# Antibody Fv variants against RNA polymerase subunit omega

The target is DNA-directed RNA polymerase subunit omega from Pseudomonadota: MARVTVEDCLEHVANRFELVMVATKRARDIAVRGEQPLVEWENDKPTVVALREIAQGLITPEMLDKD

The starting Fv, with each chain numbered sequentially: VH: EVQLVQSGAEVKKPGSSVKVSCKASGYTFGNVYYSWVRQAPGQGLEWMGEIFTYNGRTYYAQKFQGRVTITADESTSTAYMELSSLRSEDTAVYYCARDWEGYVPFAYWGQGTLVTVSS VL: NFMLTQPHSVSESPGKTVTISCTRSSGRIKYYATQWYQQRPGSAPTTVIYRNDKKPSGVPDRFSGSIDSSSNSASLTISGLKTEDEADYYCQSTGSGATDHVFGGGTKLTVL

Predicted structure:
Amino acid sequence: MARVTVEDCLEHVANRFELVMVATKRARDIAVRGEQPLVEWENDKPTVVALREIAQGLITPEMLDKD
Amino acid sequence: EVQLVQSGAEVKKPGSSVKVSCKASGYTFGNVYYSWVRQAPGQGLEWMGEIFTYNGRTYYAQKFQGRVTITADESTSTAYMELSSLRSEDTAVYYCARDWEGYVPFAYWGQGTLVTVSS
Amino acid sequence: NFMLTQPHSVSESPGKTVTISCTRSSGRIKYYATQWYQQRPGSAPTTVIYRNDKKPSGVPDRFSGSIDSSSNSASLTISGLKTEDEADYYCQSTGSGATDHVFGGGTKLTVL
């Protein structure tokens, strides 16, 4: 049961291509580089956690540029 | 299915440079991390650096900072690693590797490229 | 910045269980994902464990991964050992806020 939609995410990123890119970078940061998610894990894989963060406006494309 | 095909073996003299290519197929080239890992004969794996293909950002291991350059060419789906000022200690098999969805590092590996540095 | 220490070699008989350790020198192991790679002679490495205890498709059930916070270590356990498991095994992780990937020194598994 999906608790996040592409439409929810697209309110915070320019398009679907950018969404995949932001989610990919964020998933790596929380899963590999020891960063803490800003939402609960809820047994979701890291890319879904990242999408939930994006849908809530907690992770933005500008944050990618700052690394 | 992802395939990474690397350029062929090279023999180099000390002081020269080598550039190894890694051509990807079977998956979209962008929005992924490509890493370079080397393995000297009889030795372990040593991470050299990586590139995030979305924005071209590179990250290098401290040991190789200043000698390694990692690039990517989206139009040819090819990642590159160039190592300069070669020494005999740089003799190794050089692997490219890429992630799965960002969070599974080194999920796919190329076949490796032997670089031999000898006088 | 940190090291992952593995035994140089381990050996065990077919059908038995072996555990390969990977001790992290700094930073708490529970905060950094640990991966395990198998490398057979003449071949590129392949993933057998990612994110401490997850298996890619195709990795046999007899492979398992775990971490132990008290010893600050990760473990790869191979039960029902087969001769085809004879390989070098590497653990891998990252550091706090760092992009650097660190591999353990590798463990040569011999199946006698």

All structures and effects described here are computed predictions about the binding interface, not measurements.

1. Heavy P105Y replaces a CDR-H3 proline that rests against target V32. The predicted effect is negative, so the starting Fv remains the parent. The tyrosine cannot be placed reliably, but its ring may be too large for the space beside V32.

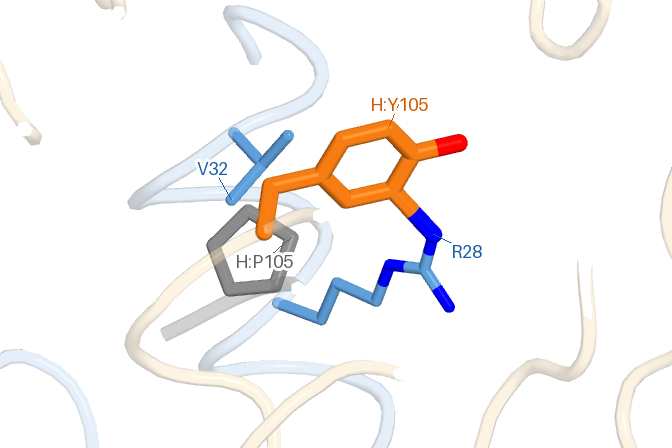
Heavy P105Y near target R28 and V32, with the old side chain gray, the new one orange and target residues blue. Dashes in these pictures mark polar contacts in a single prediction; the text follows the consensus of the predictions, so the two can differ.

2. Heavy R57E reverses the charge of a CDR-H2 arginine that hydrogen-bonds to the backbone of target D65 and lies against D67. The design is predicted to bind worse. Its contacts are uncertain, though glutamate cannot donate that hydrogen bond and is probably repelled by the target's acidic tail.

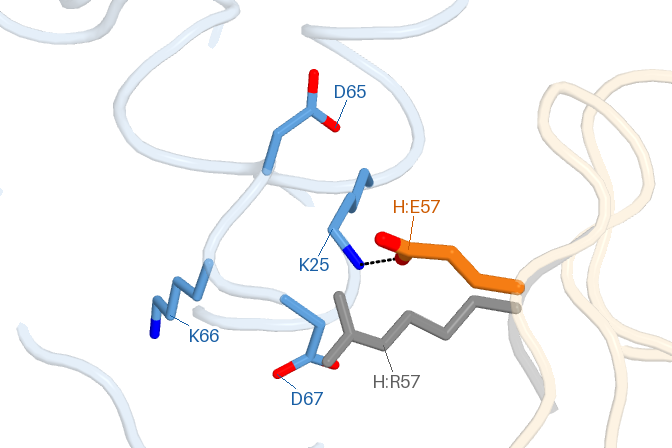
Heavy R57E with target K25, D65, K66 and D67.

3. Heavy N31D/light T99S changes a CDR-H1 asparagine that grazes target V20, M21 and T24, and a CDR-L3 threonine that grazes target R33. The calculation disfavors the pair and gives no dependable structure. A charge beside a largely nonpolar helix face may be costly, but neither replacement is tested alone.

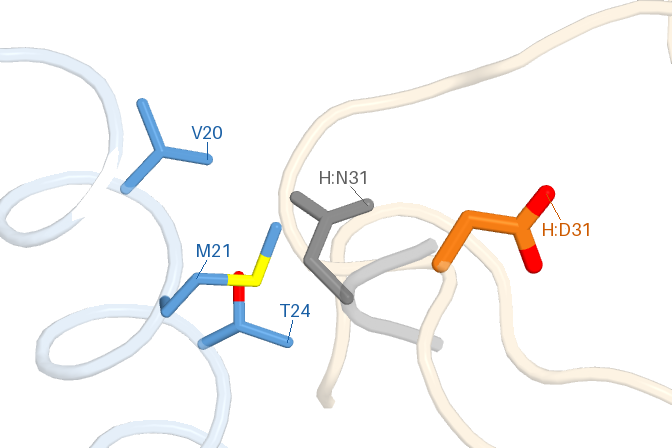
Heavy N31D, overlaid on the parent's pose, with target V20, M21 and T24.

4. Light A33I/R51F alters a CDR-L1 alanine in slight contact with target A31 and a CDR-L2 arginine that leans on target P46. The predicted effect is negative. Neither new side chain has a clear position, and the cause could be crowding by isoleucine, loss of the arginine's contact, or both.

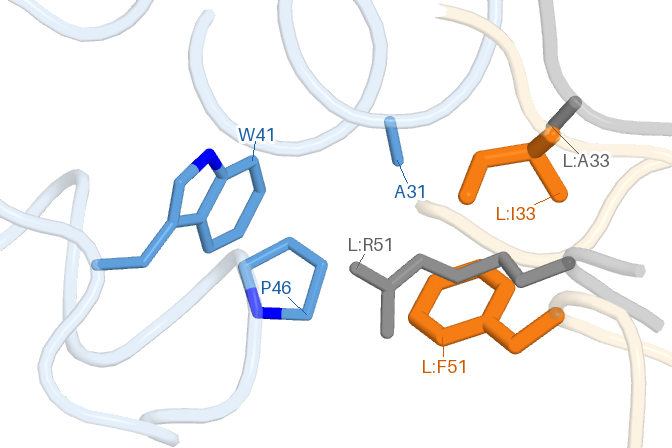
Light A33I/R51F with target A31, W41 and P46.

5. Heavy N31G/light A98P removes the side chain that skims target V20, M21 and T24, and replaces a CDR-L3 alanine at the edge of target R33. The design is favored by the calculation and becomes the parent. The glycine only brushes T24, and the proline only brushes R33. Elsewhere, heavy E101 settles against target T47 and light Y32 against R33, while heavy E50 loses its salt bridge to R33 and heavy G102 its backbone hydrogen bond to target R28. Altered loop shapes may explain the gain, which cannot be assigned to either replacement.

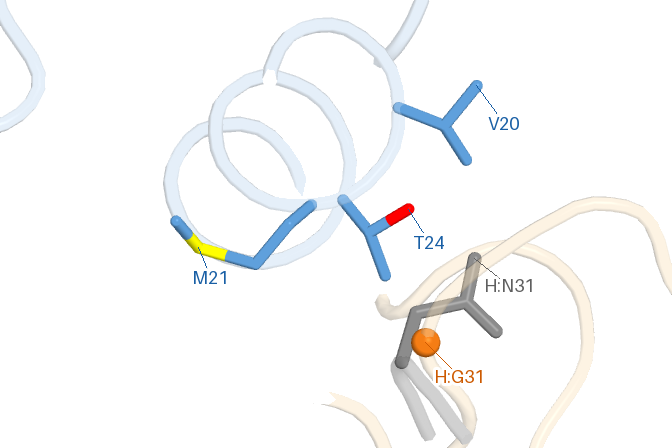
Heavy N31G with target V20, M21 and T24.

6. Heavy G102R/Y103K puts two positive charges into CDR-H3, where the glycine lightly contacts target T24, R28 and V32, and the tyrosine lies across A27, K45, P46 and T47. This design is predicted to bind far worse, and no reliable arrangement emerges. It likely suffers from losing the ring and from bringing bulk and like charges close to target R28 and K45.

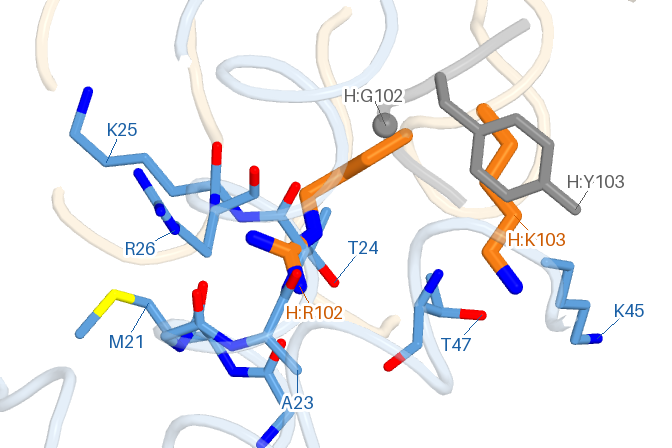
Heavy G102R/Y103K, overlaid on the parent's pose, with target V20 through R26, K45 and T47.

7. Heavy Y103M changes only the tyrosine that covers target A27, K45, P46 and T47. The calculation disfavors it. Methionine keeps just P46 and T47, and heavy E101 loses its hold on K45 and T47, although heavy D99 gains a salt bridge to target R28. The broad, rigid ring probably both covers this patch and steadies E101 in a way that a flexible chain does not.

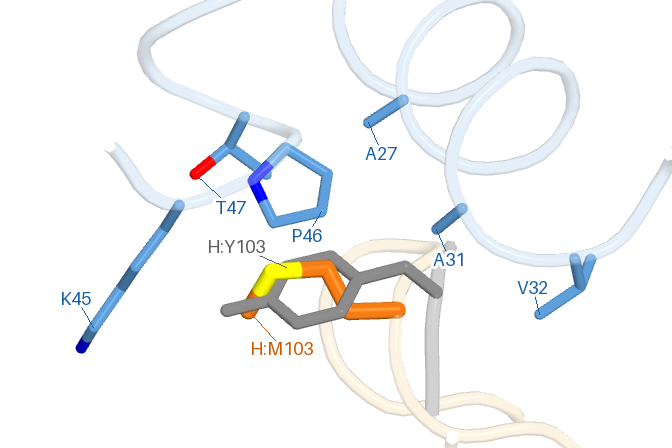
Heavy Y103M with target A27, A31, V32, K45, P46 and T47.

8. Heavy G102F adds a ring at the glycine that sits just within reach of target T24, R28 and V32. The predicted effect is strongly negative. The new contacts are unresolved, but as in design 6, there may be no room for a large side chain against the target helix.

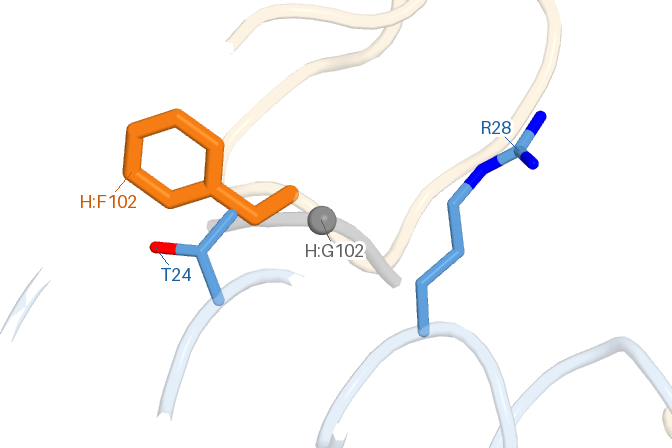
Heavy G102F with target T24 and R28.

9. Heavy E50S replaces the CDR-H2 glutamate that forms a salt bridge with target R28. It is strongly disfavored by the calculation. The serine's placement is unclear, but a short, neutral side chain presumably leaves R28 without an important countercharge.

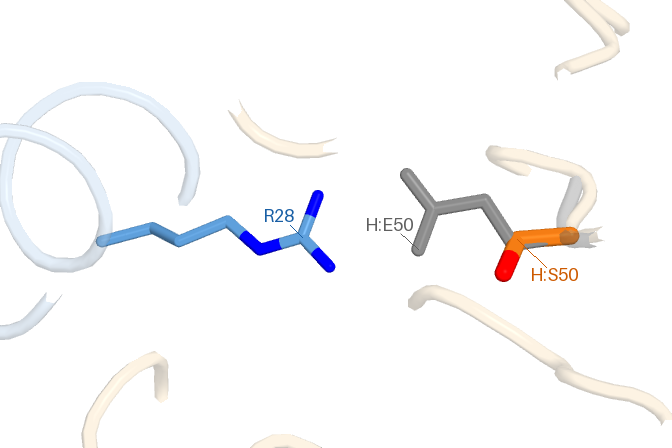
Heavy E50S, overlaid on the parent's pose, with target R28.

10. Light T94H changes a CDR-L3 threonine that touches target V32 and hydrogen-bonds to its backbone. The design is predicted to bind better and is carried forward as the parent. Histidine gives up the hydrogen bond but lies against both V32 and R33, so the wider contact appears to outweigh that loss.

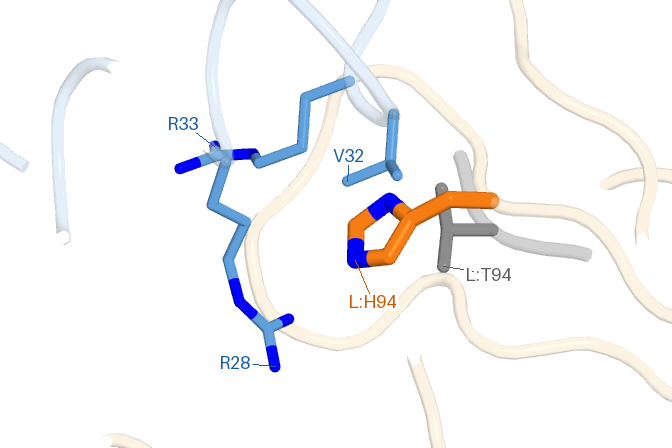
Light T94H with target R28, V32 and R33.

11. Heavy Y33L replaces the CDR-H1 tyrosine that presses against target R28. The predicted effect is negative and large. There is no trustworthy model of the new contacts, but an aromatic face suits arginine's flat, charged end, and leucine probably cannot stand in for it.

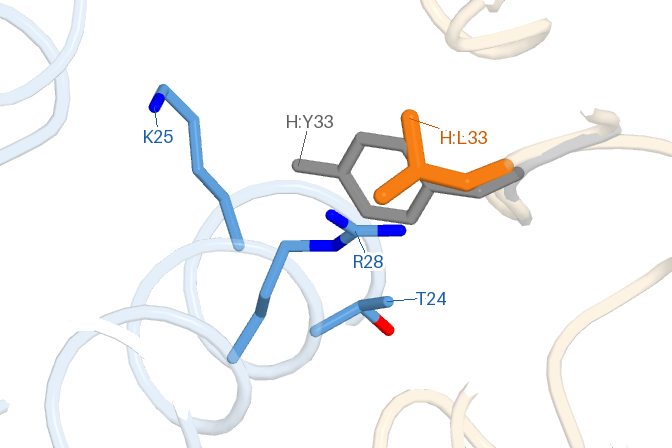
Heavy Y33L, overlaid on the parent's pose, with target T24, K25 and R28.

12. Heavy Y54L/light S96W changes a CDR-H2 tyrosine seated on target F17, V20 and M21, and a CDR-L3 serine with a backbone hydrogen bond to target R33. The calculation strongly disfavors the design and leaves its geometry uncertain. Leucine may cover the hydrophobic patch less well, or tryptophan may crowd its loop; the two effects cannot be separated.

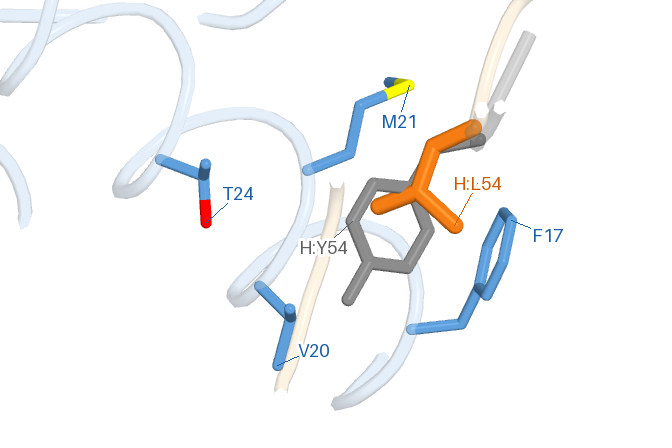
Heavy Y54L with target F17, V20, M21 and T24.

13. Heavy V32T introduces a hydroxyl at a CDR-H1 position that makes no consistent contact with the target. This design is predicted to bind far better and becomes the parent. Threonine also lacks a lasting contact, but heavy N55 now meets target M21, and light P98 meets target D67. A shift in how the loops sit is plausible, though the contacts do not explain so large a gain.

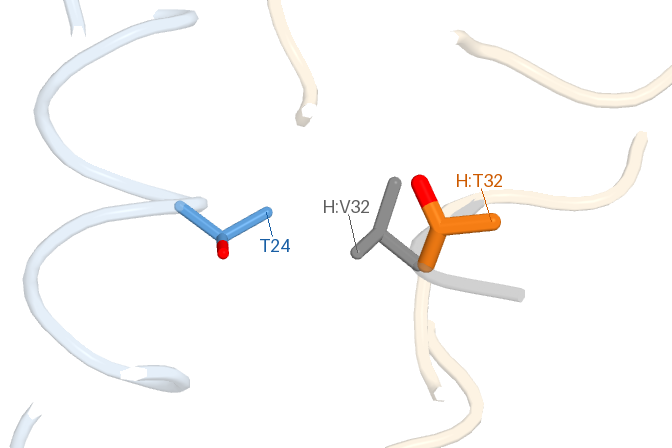
Heavy V32T with target T24.

14. Heavy E101G removes the CDR-H3 carboxylate that forms a salt bridge with target K45 and a hydrogen bond with T47. The predicted effect is strongly negative. Glycine only skims target T24, A27 and T47. Heavy Y54 also loses target V20, heavy N55 loses M21, and light S96 loses its hydrogen bond to R33, suggesting that the glutamate helps position the whole Fv.

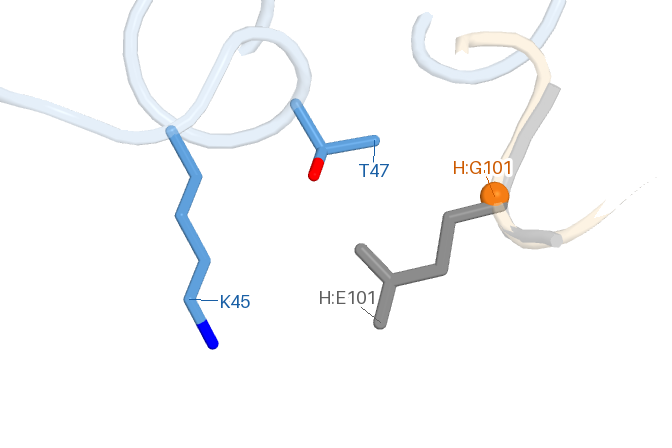
Heavy E101G with target K45 and T47.

15. Heavy Y33L is made again, now beside heavy T32, in a parent whose tyrosine still lies against target R28. The design is predicted to bind far worse, and the parent is kept. Leucine again has no dependable placement, and the ring seems to matter with either neighbor.

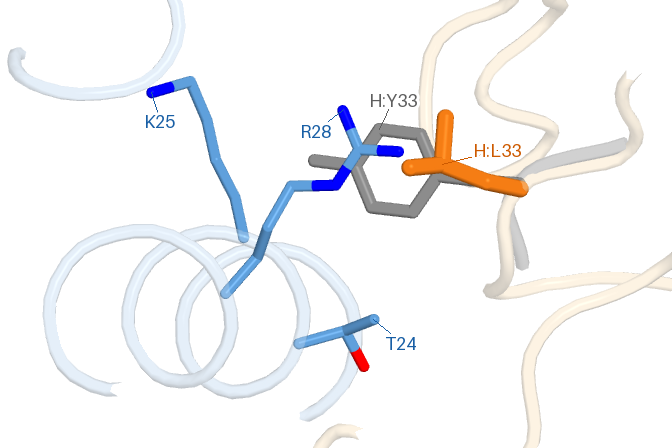
Heavy Y33L, overlaid on the parent's pose, with target T24, K25 and R28.

The best overall is design 13, which carries heavy N31G/V32T and light T94H/A98P. It is predicted to bind far better than the starting Fv, and its interface is modelled with confidence.

Its sequence is: VH: EVQLVQSGAEVKKPGSSVKVSCKASGYTFGGTYYSWVRQAPGQGLEWMGEIFTYNGRTYYAQKFQGRVTITADESTSTAYMELSSLRSEDTAVYYCARDWEGYVPFAYWGQGTLVTVSS VL: NFMLTQPHSVSESPGKTVTISCTRSSGRIKYYATQWYQQRPGSAPTTVIYRNDKKPSGVPDRFSGSIDSSSNSASLTISGLKTEDEADYYCQSHGSGPTDHVFGGGTKLTVL

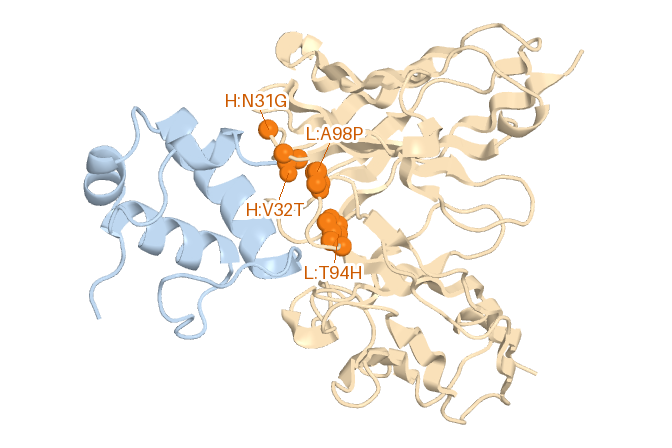
The whole final complex, with the target pale blue, the Fv pale orange and the side chains that differ from the start as orange spheres.

The predictions favor a binder that meets target R28 with an aromatic ring at heavy 33 and an acid at heavy 50, joined in the final model by heavy D99. The target's K45 to T47 stretch calls for a similar pair, glutamate at heavy 101 and tyrosine at heavy 103. Aromatic heavy F52 and Y54 cover the helix face from target F17 to K25, while heavy R57 donates a hydrogen bond to the backbone of L64 beside the acidic tail. Around target V32 and R33, compact proline at heavy 105 and histidine at light 94 are preferred. Threonine at heavy 32 is favored despite having no steady contact, as is the lightly contacting combination of heavy G31 and light P98.

The calculations argue against bulk at heavy 102 or 105, a negative charge at heavy 57, and giving up the acids and aromatic rings that face target R28 and K45.